Mutations in a minibinder designed against ribonuclease H

The target is ribonuclease H from Desulfofundulus, possibly a single domain of it: MRNACNACYVEIHCDGSHLPRNGAAYGGYEARVDGQLTRRWKGRVKAADSLEAEFQAVIRALRWAVKKGYQHVVVFTDCMALVRMVRAGARPGGKYARFIRRVAALAKLIGSVWFQWVPRERNRQADMLCRAARKYA

The starting binder has the sequence: VKSPEEIVEEIIELRRRKFEKYRRKYGSGAFPKAASREYAEEVEREARRRFPGFEEEYESYSYYSR

Modelled complex:
């Protein structure tokens, strides 16, 4: 089977959170394929701060999309800094360089990826998955 | 007078509409790489026309293979 889902339109809402007091971090994402809810994920992630947690949620979502063979993906996030950093690309010695490079590599494997900031109110389902992951930690 | 939230929603809907147009053109079969690139370029062109500077102003970034 050559192109399992290159005509699928995949929209993924991602969120990550970091609890400063105990250092635990969580991620969640919700994916719709051609408007149909197809995947929800939540879990603990390895992250030193909130921005790393946001990156980890996006990386988990993009890895899932790669495994499924999707070729047109939109990533929604309420983290403006993540979108800015991905657009700018990794700088040598940059604090988040390895995360930015990993996102870029996954986007290359997928082929077409949009990164779109959305207001927090438009990202509630991913936020709820993060909160749920914290509850079951 | 449109808010940033309304403009973001219009960009999201623009992407959906243009993708559906291209999918209808190629059916349920293979979506050629050239069509995927053309789709992305058309979305960028129209979004830039309607919302100049939208990538930086509304934190929107597109990666696609050539």

All structures and changes in binding described here are computational predictions, and none has been confirmed by measurement.

With V to I at position 8, F to I at position 19 and Y to F at position 61, the binder is predicted to hold the target far less firmly than the starting design, which serves as the reference. In the binder's first helix, I8 still meets target Q116 and W117, but I19 keeps only target Y9 and H72, losing A7 and C8. On the binder's strand, F61 retains the backbone hydrogen bond to target F115 but no longer packs against it. Poorer packing is a plausible cause, although no single mutation can be blamed.

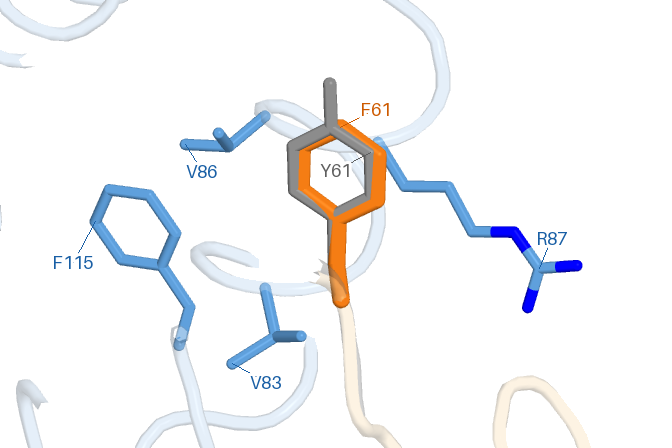
Y to F at position 61, with the old side chain in gray, the new one in orange and target V83, V86, R87 and F115 in blue. Here and below, any dashes link polar atoms that lie close in one sampled model; the description keeps to bonds found in a majority of the models.

If the binder is given R to N at position 16, F to S at position 31 and S to H at position 36, it is expected to bind much worse. Binder N16 hydrogen-bonds to target Y9 but gives up the salt bridge to target E11. The small S31, in a binder loop, loses the ring's contacts with target A7 and H72, while binder H36 lies against H72 without the former hydrogen bond. Any of these losses may contribute, and the reference is unchanged.

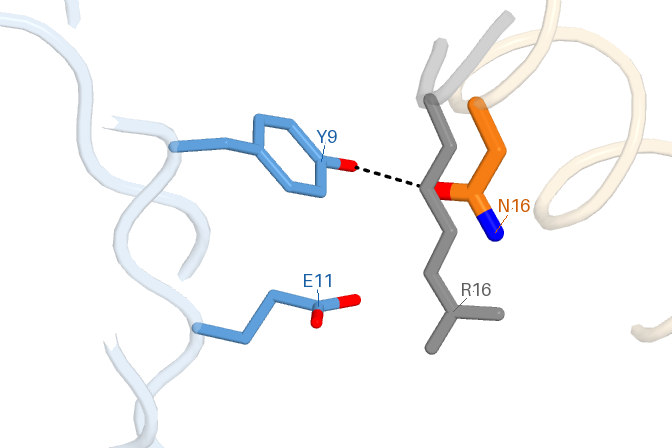
R to N at position 16, with target Y9 and E11.

Relative to the reference, F to W at position 31 strengthens the predicted association. Tryptophan rests on target A7 and H72, as phenylalanine does. Nearby, binder S28 gains a backbone hydrogen bond with target A7, and binder A30 meets target N6, suggesting that the larger ring seats the whole loop better. This variant becomes the reference.

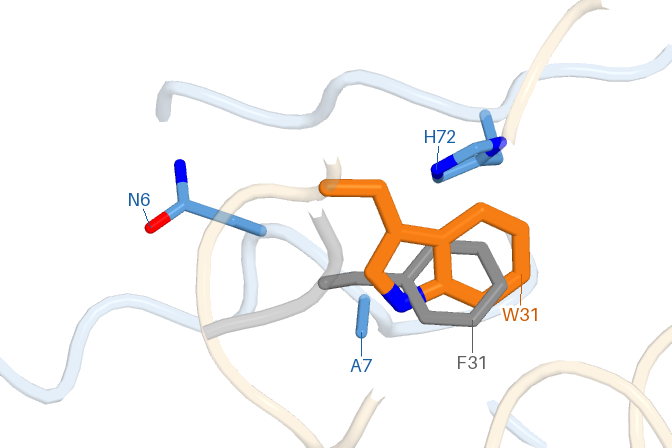
F to W at position 31, with target N6, A7 and H72.

If A to R at position 30 is introduced, predicted binding stays about the same. Arginine preserves this loop's contact with target N6, reaches target Q71 and hydrogen-bonds to the backbone of target G69. Other hydrogen bonds form and break elsewhere, perhaps cancelling any benefit, and the reference keeps alanine.

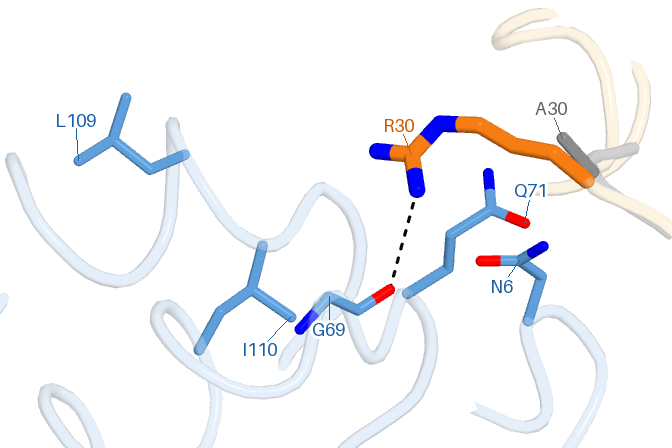
A to R at position 30, with target N6, G69 and Q71.

Swapping K to I at position 18 yields a weaker predicted binder, which is set aside. Neither side chain makes lasting contact with the target from this site in the first helix, so the contacts do not explain the result.

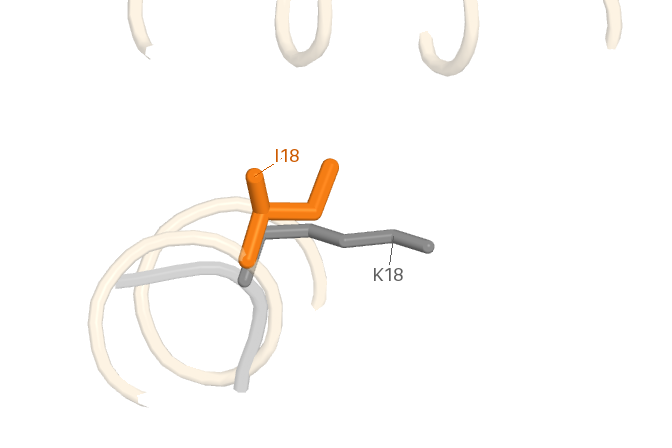
K to I at position 18, with no target residue near enough to be drawn.

With E to G at position 59, the binder is predicted to hold the target about as firmly. In the loop before the strand, glutamate forms salt bridges with target R84 and R87, packs against target M80 and V83, and shares a backbone hydrogen bond with target W117. Glycine only grazes this surface. New contacts, from binder P4 to target W117 and binder Y58 to target M80, may compensate. The variant is not adopted.

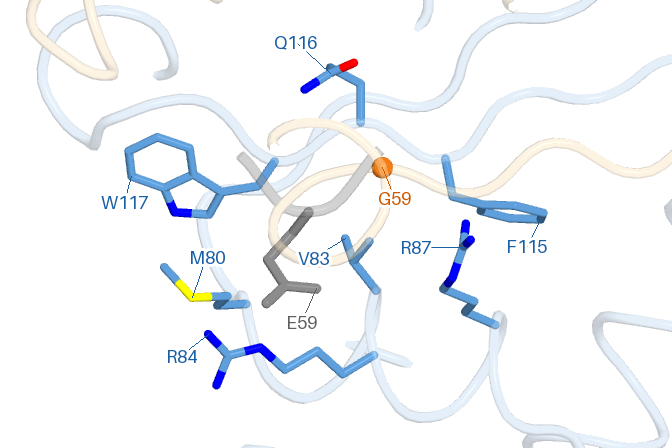
E to G at position 59, with target M80, V83, R84, R87 and W117.

Given E to A at position 9, the binder is expected to bind much as before. Alanine, in the first helix, loses the salt bridge with target R122 and scarcely reaches that residue. The ion pair apparently adds little, as is common where water competes for the charges. The reference retains E9.

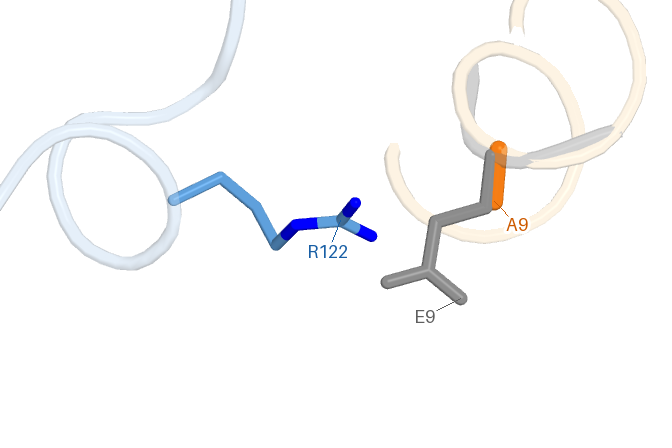
E to A at position 9, with target R122.

Relative to the reference, S to I at position 62 weakens the computed association. Serine on the strand touches target W114, and isoleucine extends this to target V113. However, binder S60 loses its hydrogen bonds to target R87 and W114, and binder A30 parts from target N6. The added bulk may disturb the strand's fit, and serine stays.

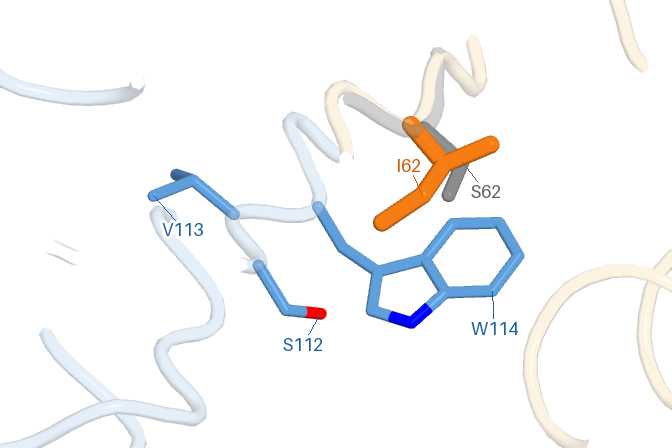
S to I at position 62, with target S112, V113 and W114.

If S to T at position 36 is introduced, binding is predicted to improve. In the current reference, this serine in the second helix only brushes target H72, whereas threonine packs against it. The extra methyl group probably fills a small gap while preserving the hydroxyl. T36 joins W31 in the new reference.

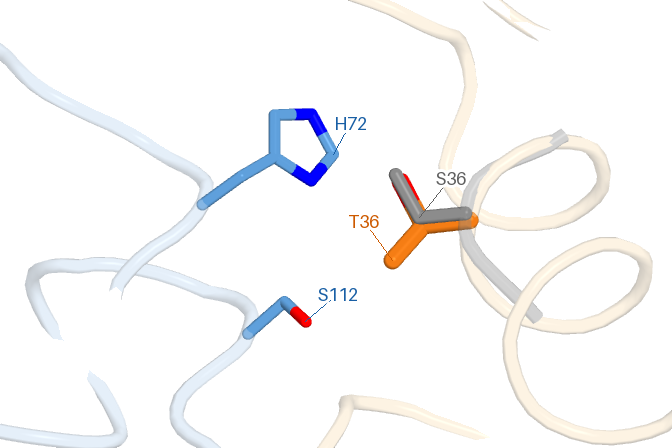
S to T at position 36, with target H72 and S112.

With F to L at position 19, the modelled binder holds the target less firmly. Like isoleucine earlier, leucine keeps target Y9 and H72 but loses A7 and C8. Although contacts also shift elsewhere, the shared loss suggests that an aromatic ring spans this patch better than a branched aliphatic side chain. F19 is retained.

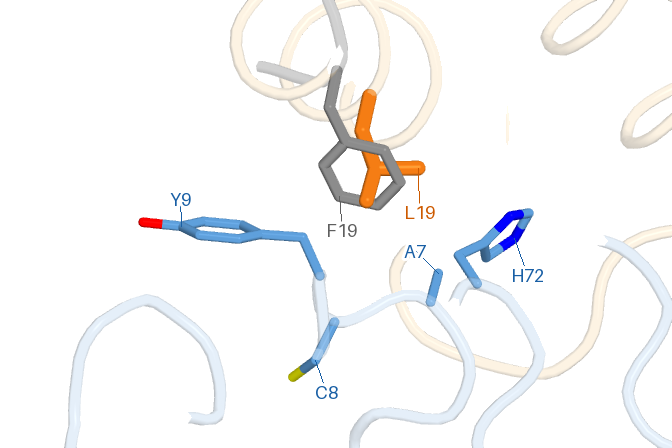
F to L at position 19, with target A7, C8, Y9 and H72.

If the binder is given E to D at position 59, it is expected to bind about equally well. Aspartate preserves the packing, the backbone bond to target W117 and the salt bridge to target R84. It loses the bridge to target R87, which pairs with binder E56 instead, possibly making up the difference. The reference stands.

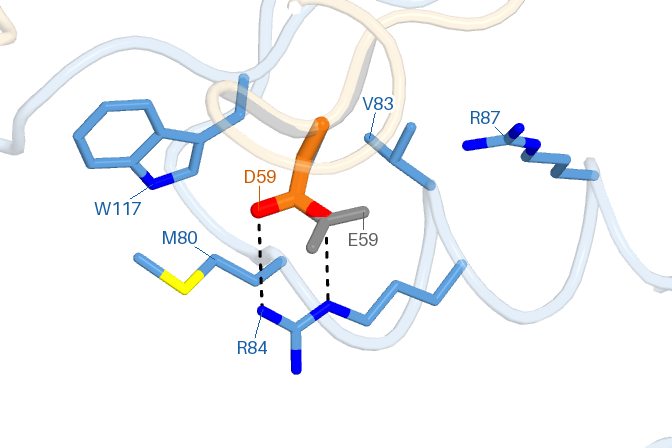
E to D at position 59, with target M80, V83, R84, R87 and W117.

Relative to the reference, combining P to E at position 4, A to R at position 30 and S to P at position 65 leaves the predicted association essentially unaltered. Binder E4 gains contact with target W117, and binder R30 again reaches target Q71. Proline, which has no amide hydrogen, loses serine's backbone bond to target G111. Gains and losses may balance or may all be minor, and none of the mutations is kept.

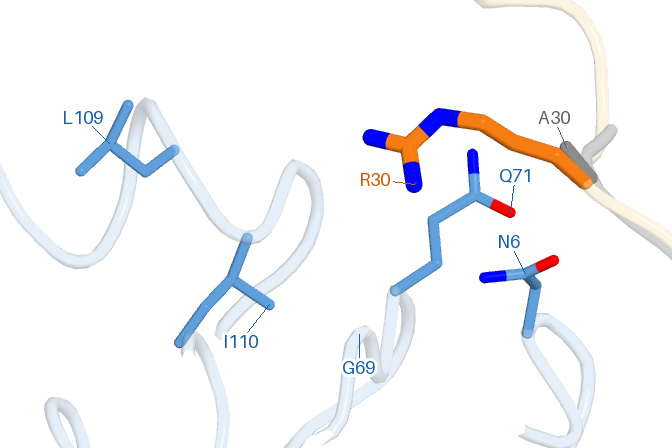
A to R at position 30 in the combined variant, with target N6, G69 and Q71.

If Y to F at position 39 is introduced, computed binding remains roughly level. This tyrosine in the second helix only skims target Y9, and phenylalanine has no persistent contact with the target. The hydroxyl appears dispensable, but the reference keeps Y39.

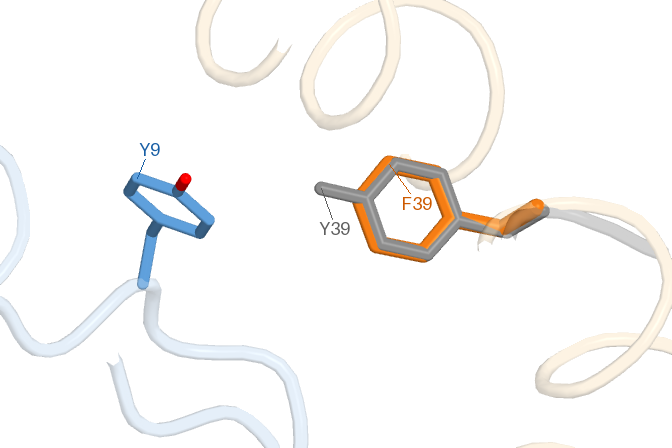
Y to F at position 39, with target Y9.

Swapping R to L at position 15, A to V at position 40 and E to G at position 59 yields a stronger predicted binder. In the first helix, L15 keeps arginine's contact with target W114 and adds target V74. In the second, V40 lightly touches target S112 and W114, where alanine has no lasting contact. Binder E44 and F54 also settle against W114. Binder G59 gives up the salt bridges but bonds through its backbone to target Q116 and W117. Since glycine alone makes little difference in an earlier reference, better hydrophobic packing around target W114 is a reasonable inference, though neither L15 nor V40 is tested separately. All three mutations pass into the reference.

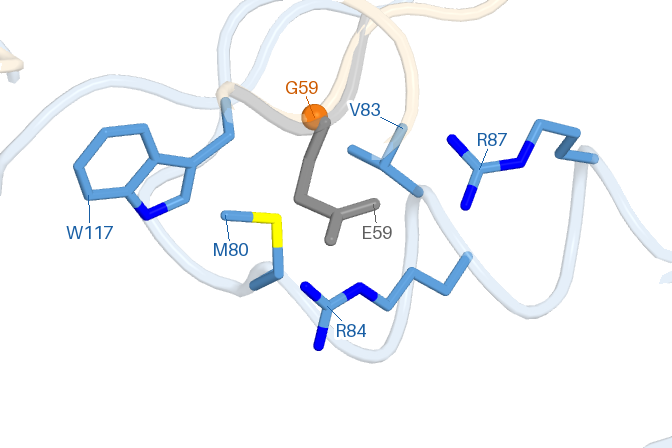
E to G at position 59 in the combined variant, with target M80, V83, R84, R87 and W117.

With A to G at position 30, the binder is predicted to hold the target just about as firmly. Removing the methyl group turns packing against target N6 into glancing contact with target N6 and Q71. As arginine is also tolerated, this loop position seems insensitive to side-chain size. Alanine remains.

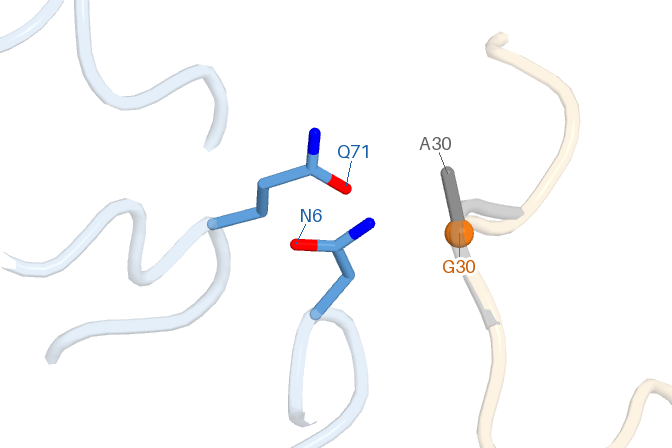
A to G at position 30, with target N6 and Q71.

Given V to L at position 43, the binder is expected to bind worse. Both side chains meet target W114 from the second helix, but with leucine, binder E44 leaves W114 and binder G59 loses its hydrogen bond to target Q116. The longer side chain may crowd a site that valine already fills, and it is not carried forward.

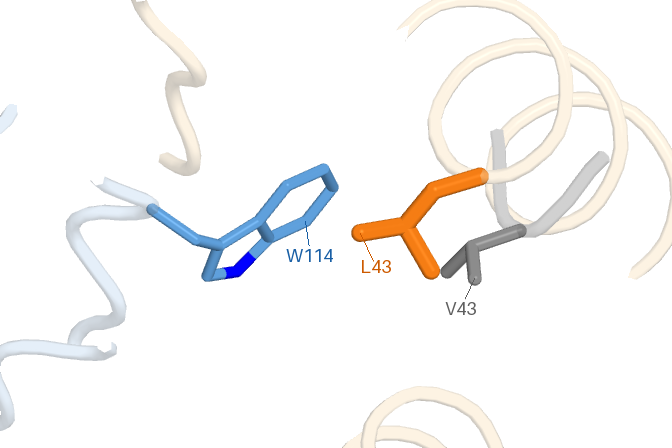
V to L at position 43, with target W114.

Relative to the reference, I to V at position 12, R to Q at position 16 and Y to M at position 61 together weaken the predicted association. Binder V12 still meets target F76, though with a smaller side chain, and binder Q16 replaces the salt bridge to target E11 with a hydrogen bond. Binder M61 preserves tyrosine's contacts with target V86, R87 and F115. The lost charge or reduced bulk could be responsible, but their effects cannot be separated here. The variant is discarded.

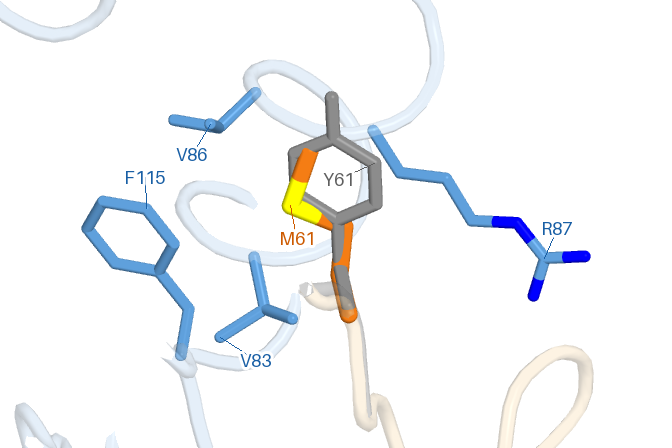
Y to M at position 61, with target V83, V86, R87 and F115.

If Y to L at position 61 is introduced, predicted binding stays about the same. Leucine covers target V86, R87 and F115 and maintains the backbone pairing with F115, so an aromatic ring seems unnecessary here. This hints, without proving it, that the accompanying mutations account for the earlier losses with phenylalanine and methionine at this position. The reference keeps Y61.

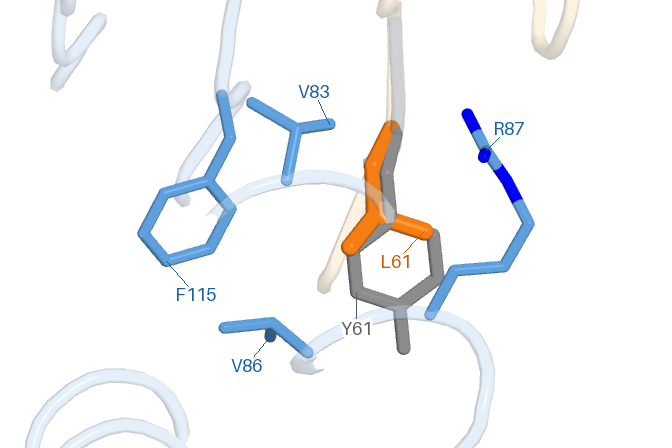
Y to L at position 61, with target V83, V86, R87 and F115.

Swapping E to Q at position 56 gives a variant predicted to bind much like the reference. Glutamine, in the third helix, keeps the backbone hydrogen bond to target R84 but forfeits the salt bridges to target R84 and R87. Charge pairing with these arginines again appears to add little, and the mutation is not adopted.

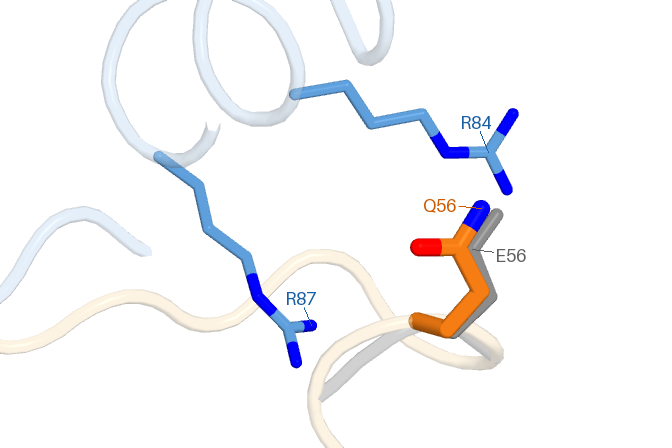
E to Q at position 56, with target R84 and R87.

The best design overall carries R to L at position 15, F to W at position 31, S to T at position 36, A to V at position 40 and E to G at position 59. It is predicted to bind far better than the starting design, and its interface is modelled with confidence.

Its sequence is: VKSPEEIVEEIIELLRRKFEKYRRKYGSGAWPKAATREYVEEVEREARRRFPGFEEEYGSYSYYSR

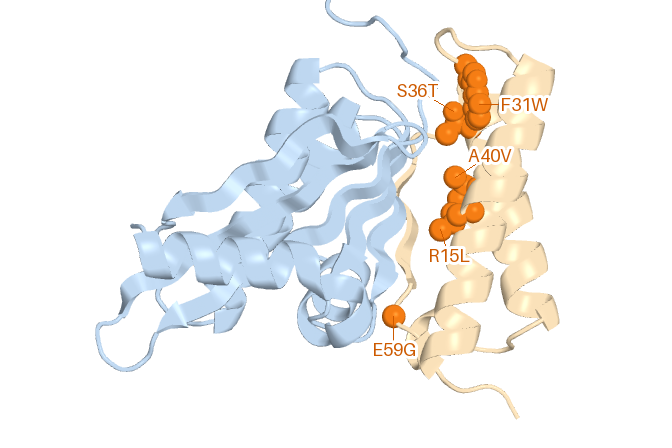
The whole final complex, with the target in pale blue, the binder in pale orange and side chains that differ from the start as orange spheres.

Taken together, the predictions favor well-fitted packing on two patches of the target. Around target A7, Y9 and H72, they prefer phenylalanine at binder position 19, tryptophan at 31 and threonine at 36. Around target V74 and W114, they prefer a hydrophobic cluster of binder L15, V40, V43 and F54, although L15 and V40 are supported only jointly and alongside G59. The binder's strand pairs its backbone with target V113 and F115, and either tyrosine or leucine serves at position 61. Binder I12, against target F76, and binder R16, paired with target E11, seem worth keeping, though the evidence comes only from combined mutations.

The predictions disfavor replacing the ring at binder position 19 with a branched aliphatic side chain, enlarging V43 to leucine or S62 to isoleucine, and placing isoleucine at position 18. They are largely indifferent to the side chains tried at positions 30 and 39, and to removing the salt bridges of any one of positions 9, 56 and 59. What they favor against this target is a close fit around its H72 and W114, with side chains large enough to cover those surfaces without crowding them.